Scientist: How does a nanobody grip a mostly helical surface where small hydrophobic patches lie among charged side chains? The target is a SixA phosphatase family protein from Microbacterium.

Target: MIRLTIARHAKSDWSDGALSDHDRPLNRRGERDAPLMAARLTEADVHPAVLLSSTAVRALTTARVFGDALGLPVDARQDLYGASADELLSAATSSGADDVMIVAHDPGMTDLAGRLSRGRIDRMPTCAIATFAWETDDWTLVDAIEPASWDHLTPR

Starting nanobody: QVQLVESGGGLVQAGGSLRLSCAASGFTISKALVHWYRQAPGKEREWVAAIIPKTGSTHYADSVKGRFTISRDNAKNTVYLQMNSLKPEDTAVYYCNVIRFLSPTEYEEYWGQGTQVTVSA

Predicted structure:
Amino acid sequence: MIRLTIARHAKSDWSDGALSDHDRPLNRRGERDAPLMAARLTEADVHPAVLLSSTAVRALTTARVFGDALGLPVDARQDLYGASADELLSAATSSGADDVMIVAHDPGMTDLAGRLSRGRIDRMPTCAIATFAWETDDWTLVDAIEPASWDHLTPR
Amino acid sequence: QVQLVESGGGLVQAGGSLRLSCAASGFTISKALVHWYRQAPGKEREWVAAIIPKTGSTHYADSVKGRFTISRDNAKNTVYLQMNSLKPEDTAVYYCNVIRFLSPTEYEEYWGQGTQVTVSA
Repeated sequence: MIRLTIARHAKSDWSDGALSDHDRPLNRRGERDAPLMAARLTEADVHPAVLLSSTAVRALTTARVFGDALGLPVDARQDLYGASADELLSAATSSGADDVMIVAHDPGMTDLAGRLSRGRIDRMPTCAIATFAWETDDWTLVDAIEPASWDHLTPR
Repeated sequence: QVQLVESGGGLVQAGGSLRLSCAASGFTISKALVHWYRQAPGKEREWVAAIIPKTGSTHYADSVKGRFTISRDNAKNTVYLQMNSLKPEDTAVYYCNVIRFLSPTEYEEYWGQGTQVTVSA
């Protein structure tokens, strides 16, 4: 069985115009939402083998909260910064694991969630998590077949 | 009947310490997400710290990292906030907030009454 868990980073702070986009931190809402959603992961028994994250500060901060809750190190990847839906799926496929979690950005996250859910997921708001499971061991099939199950959790 | 009773607030000089308690009844605290929030006069309520159910993973706002420690005593059904190296800007009413999960998709939220912390210069 293959599982993919995708999460959009928690809400970022736009107040410091001197910071690059890559370096923007979480705002107060994002700091609250990340532990809430980490608790929901553990309540849902989500146990990935690998946790990948964009290098952006907002994504990495979110992923570290998830990693601490799940007992996993975060594998920070620059190629996940601004990644498209195809690039996100490719990172999961090439990870070497059958149960993968990725923390990254829109529009790629919303696009991928919509695609894998066959249009059932309309949007990935900040800190949303979508989990998909397929009855196969072959990553090349996940885009072609409907998942056996999926979940969508949002902070609201 | 769910109840949360906060205690341990008070007046302390800058550099001092206090330990806040949030004692729960009517449910098992180790199965809940527990937050501490604070609200200073004229300001919005601010998230301070969290302890994750079951695993006990802890998380902190940047403003309190290294000074505050959240912990849980399952035998007493109580969550604590140890506050060290207190500063005047830590002056606030501190609230315990509990998220009690009914399922992965459904939860109930409870707030304590608040306890005042005042840090004098």

Colleague: It has to cover the target's P35, L36 and A39 while accommodating R40, E43 and D68 nearby. Numbering runs sequentially along each chain, without an antibody scheme. Every structure and binding effect here comes from a model's predictions, not from measurement.

Scientist: Take T55V in the binder's CDR2, where the threonine only grazes target A69.

Colleague: Predicted binding is improved, making this the best design so far. V55 packs against A69, probably because a methyl suits alanine better than a hydroxyl does.

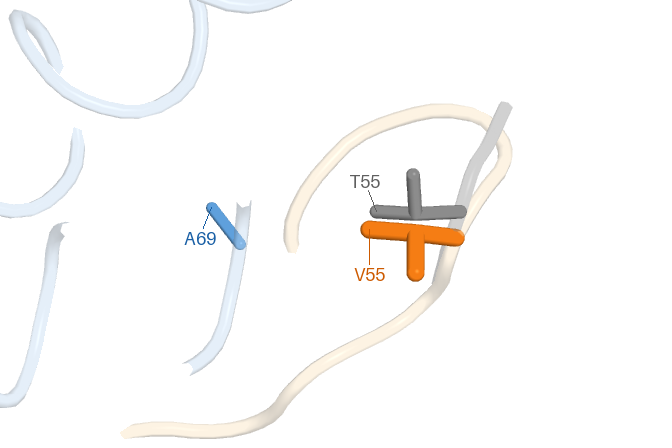
T55V beside target A69, with the old side chain gray, the new one orange and target residues blue. Here and below, any dashes link polar atoms that lie close in one sampled model; a bond that most other predictions lack is treated as absent in the text.

Scientist: What about adding P104V and E108Y in CDR3? P104 rests on target E43 and A44 and makes a backbone hydrogen bond to R40. E108 has no steady partner.

Colleague: That design comes out behind in the prediction, so neither swap stays. V104 keeps those contacts and adds target L153, while Y108 finds no partner. The contacts don't explain the drop, though losing proline might loosen the loop.

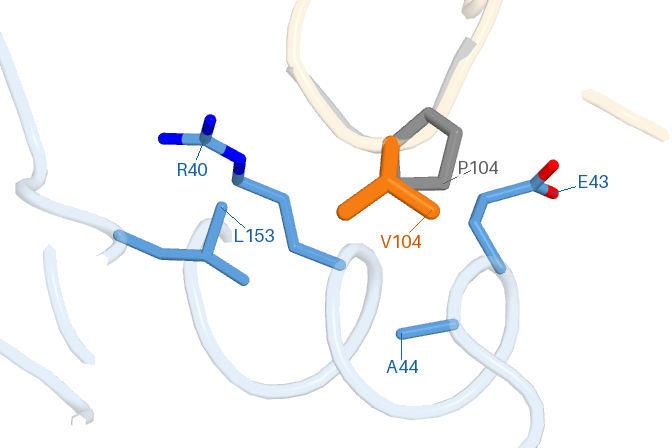
P104V with target R40, E43, A44 and L153.

Scientist: And L33P with S57G? L33, in CDR1, lies against target L36 and A39, and S57, in CDR2, against D68.

Colleague: It is far less likely to bind, by the model, which finds no reliable placement. Proline restricts the backbone and glycine frees it, so either could disturb its loop. Both are dropped.

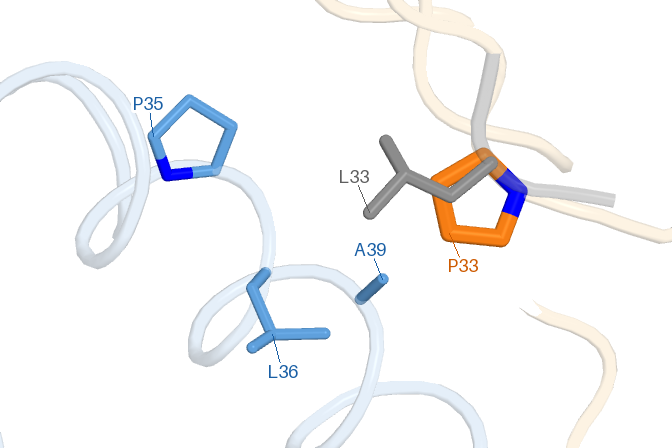
L33P laid onto the earlier design's pose, with target P35, L36 and A39.

Scientist: Suppose CDR3 takes F101Y and Y107R. F101 covers target A39, R40 and E43, while Y107 brushes L36, R40 and P155.

Colleague: The predicted effect is strongly negative, with no trustworthy pose, so V55 remains the only swap. The added hydroxyl may fit poorly, or the arginine may repel target R40.

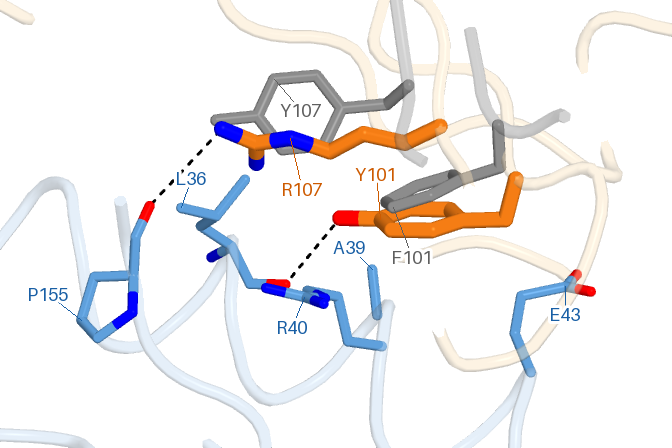
F101Y and Y107R with target L36, A39, R40, E43 and P155.

Scientist: How about S57L with T105G? S57 sits against target D68, and T105, in CDR3, lightly touches R40 and L153.

Colleague: The pair is predicted to destabilize the complex greatly and is discarded. The model can't settle on a pose. Leucine may be too bulky and greasy beside aspartate, or glycine may slacken CDR3.

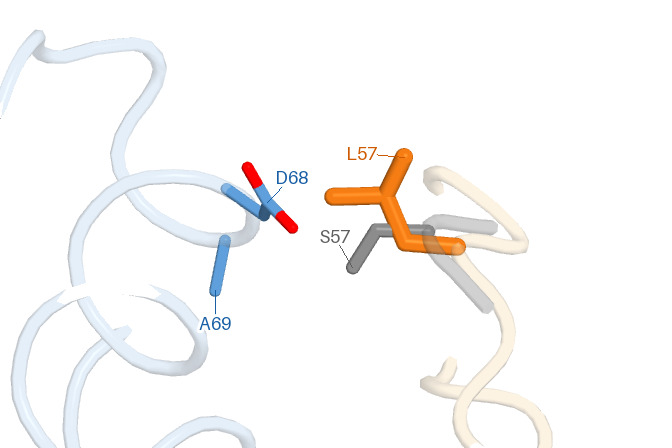
S57L with target D68 and A69.

Scientist: What if that same T105 becomes serine, together with K31R in CDR1? K31 has no lasting target contact.

Colleague: K31R with T105S comes out ahead in the prediction and joins V55 in the best design so far. R31 has no steady partner either, and S105 still just brushes target R40 and L153, so the contacts leave the gain unexplained.

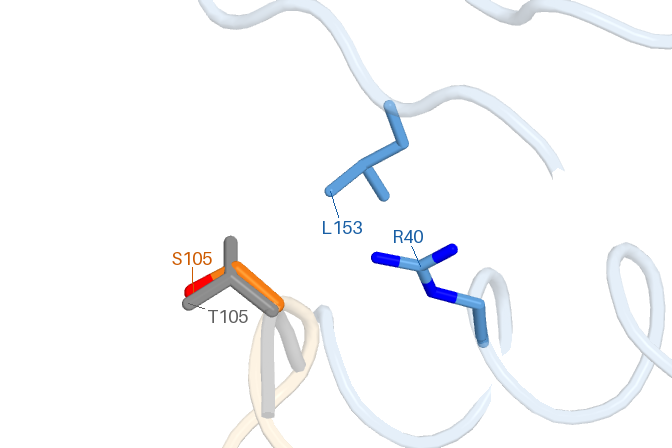
T105S with target R40 and L153.

Scientist: Consider A50M and H59M in CDR2. Both old residues rest on target P35, and H59 also meets V65 and D68.

Colleague: Predicted binding is sharply reduced, and no dependable pose emerges. Two long methionines may crowd P35, or the histidine's polar ring may be missed near D68. Neither is kept.

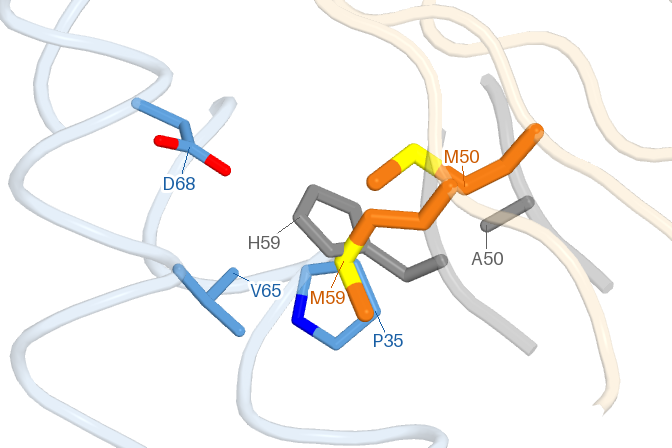
H59M and A50M with target P35, V65 and D68.

Scientist: And L33I alone? That binder leucine packs against target L36 and A39.

Colleague: The design falls far behind in the prediction, so leucine stays. I33 keeps A39 but trades L36 for P35. The two side chains are isomers, which suggests shape matters: branching next to the backbone seems to put L36 out of reach.

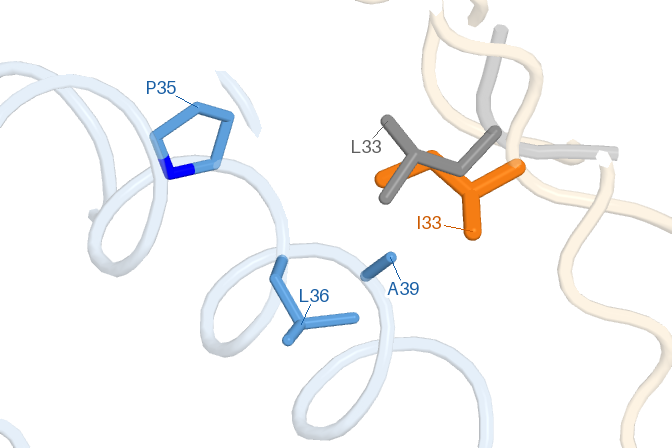
L33I with target P35, L36 and A39.

Scientist: What do P53S, V55P and S57T do together in CDR2? The old residues lie on target A39, A69 and D68, respectively.

Colleague: The predicted effect is heavily negative, and all three are dropped. S53 leaves A39 and only skims target E43, while P55 and T57 keep their partners. The binder's S105 even gains a backbone hydrogen bond to R40, and its Y107 settles on L36. Moving a proline may strain the loop, but the contacts give no clear cause.

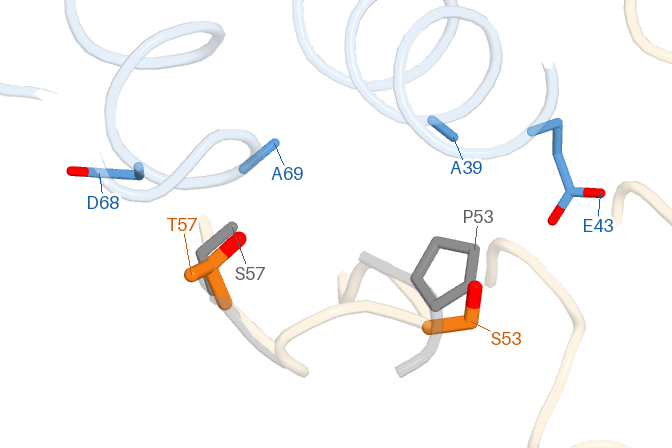
S57T and P53S with target A39, E43, D68 and A69.

Scientist: Take F101P with Y107V. F101 spans target A39, R40 and E43, and Y107 grazes L36 and P155.

Colleague: By the model, this design is much less likely to bind and has no credible pose, so it is set aside. Removing both aromatic rings probably strips CDR3 of covering surface, and proline may bend it too.

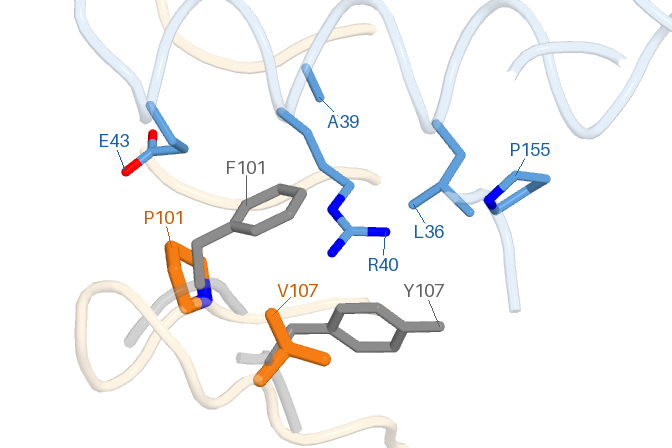
F101P and Y107V laid onto the earlier design's pose, with target L36, A39, R40, E43 and P155.

Scientist: How about P53I, R100K and Y107W? P53 rests on target A39, R100 in CDR3 has no steady partner, and Y107 makes those same light contacts.

Colleague: They are predicted to stabilize the complex, and all enter the best design so far. W107 packs on target R40, plausibly because a broad indole suits arginine, while I53 and K100 have no steady contacts. The binder's R31 now forms a salt bridge with target E43, and its K54 hydrogen-bonds to the backbone of T42. Its A50 and I52 ease off P35, with I52 gaining A38. No single swap can take the credit.

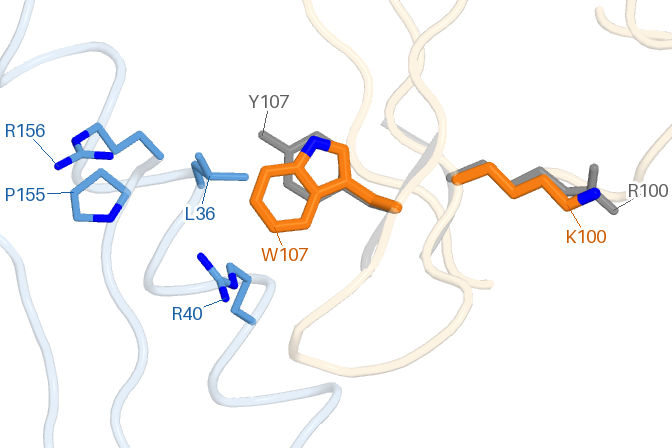
Y107W and R100K with target L36, R40, P155 and R156.

Scientist: Then V55T, K100R and W107E? V55 now lies against target T42 and A69, K100 has no steady partner, and W107 covers R40.

Colleague: Predicted binding is greatly reduced, so none carries forward. E107 forms a salt bridge with R40, but the binder's F101 loses its packing there and its P104 loses the backbone hydrogen bond. T55 only skims its neighbors, and R100 stays unengaged. An exposed charge pair apparently cannot make up for those losses.

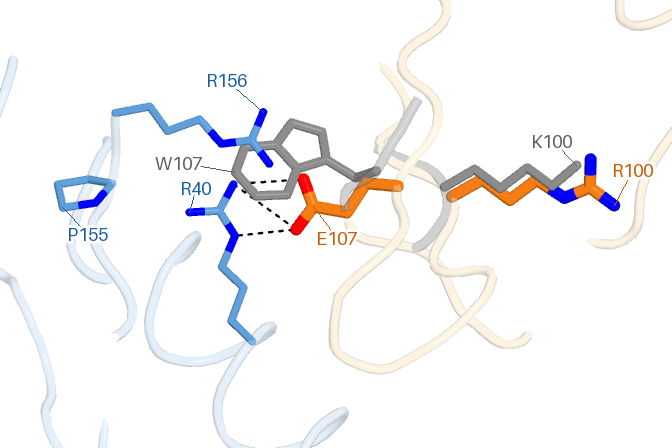
W107E and K100R with target R40, P155 and R156.

Scientist: What about A50I with S105K? A50 now hardly reaches target P35, and S105 brushes R40 and L153.

Colleague: This one is more likely to bind, by the model, and becomes the best design so far. I50 packs on P35, while K105 lies along target L153 and forms a salt bridge with D151. Both plausibly benefit from longer reach. The binder's S57 gains a hydrogen bond to D68, and its F101 adds L36. In the framework, E46 loses a salt bridge to target R28 and W47 leaves R32, but D62 escapes the like charge of target E31.

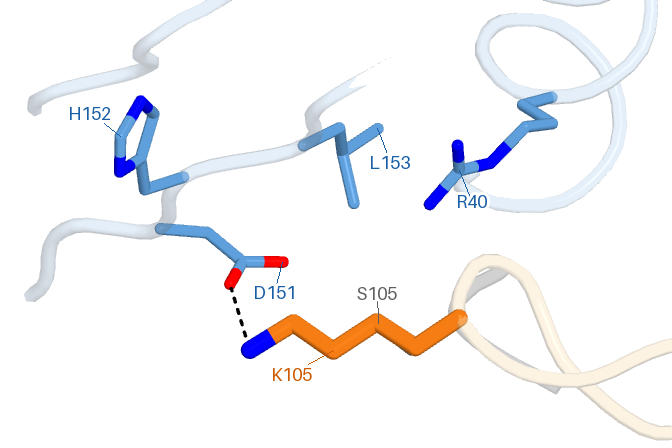
S105K with target R40, D151, H152 and L153.

Scientist: And S57N with N97E? S57 hydrogen-bonds to target D68 and packs on it and A69. N97, at the base of CDR3, grazes target R32.

Colleague: The prediction puts that far behind, and both are dropped. E97 gains a salt bridge with R32, but N57 loses the hydrogen bond and the A69 contact. Serine's short hydroxyl may fit better, or partly burying the glutamate may be costly.

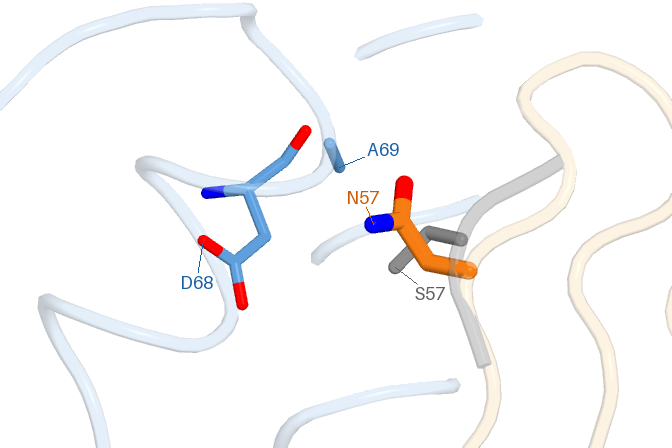
S57N with target D68 and A69.

Scientist: What happens with R31K and F101E? R31 packs on target E43 and forms a salt bridge with it, while F101 covers L36, A39, R40 and E43.

Colleague: The predicted effect is severely negative, with no convincing pose, so neither stays. Lysine is tolerated at 31 in earlier designs, which casts suspicion on putting glutamate over a hydrophobic patch beside E43, though the swaps aren't separated.

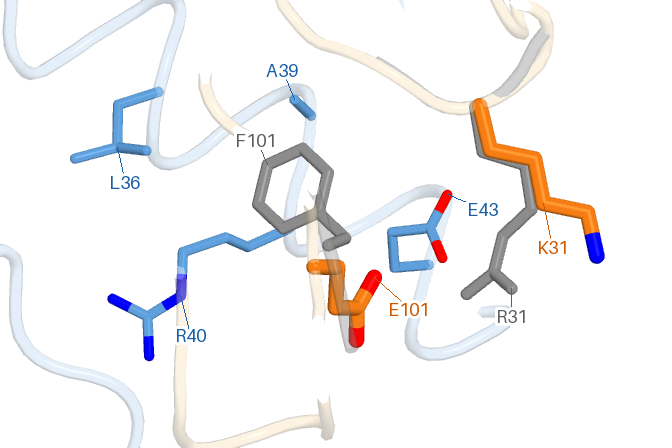
F101E and R31K laid onto the earlier design's pose, with target L36, A39, R40 and E43.

Scientist: Which design is best overall?

Colleague: The one carrying K31R, A50I, P53I, T55V, R100K, S105K and Y107W. It has a confidently modelled interface and comes out far ahead of the start in the prediction.

Final nanobody: QVQLVESGGGLVQAGGSLRLSCAASGFTISRALVHWYRQAPGKEREWVAIIIIKVGSTHYADSVKGRFTISRDNAKNTVYLQMNSLKPEDTAVYYCNVIKFLSPKEWEEYWGQGTQVTVSA

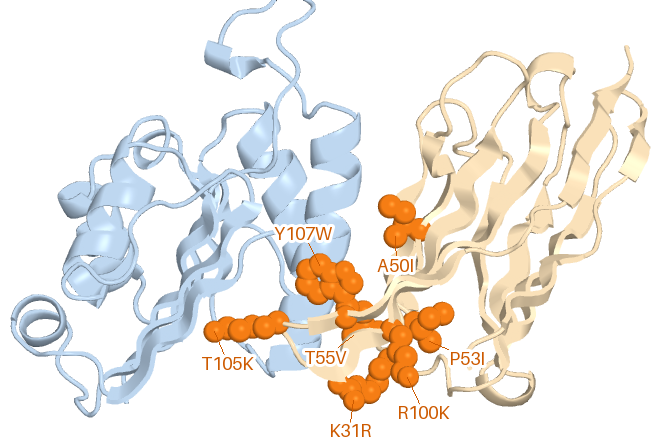
The final complex, with the target pale blue, the binder pale orange and side chains that differ from the start as orange spheres.

Scientist: So what does this target want from a binder?

Colleague: The predictions favor a closely fitted hydrophobic center, with the binder's L33 and F101 over target L36 and A39, its I50 and H59 on P35, and its I52 on A38 and A39. Around that, they favor binder V55 against A69, a small hydroxyl at 57 for D68, and P104 and a broad aromatic at 107 beside R40. At the rim, the binder's R31, K105 and E109 pair with target E43, D151 and R32.

They disfavor isoleucine at binder position 33, and designs that replace F101 or S57 or give up packing for a salt bridge. Only the preferences for V55 over threonine and L33 over isoleucine rest on single swaps, so the others are less certain.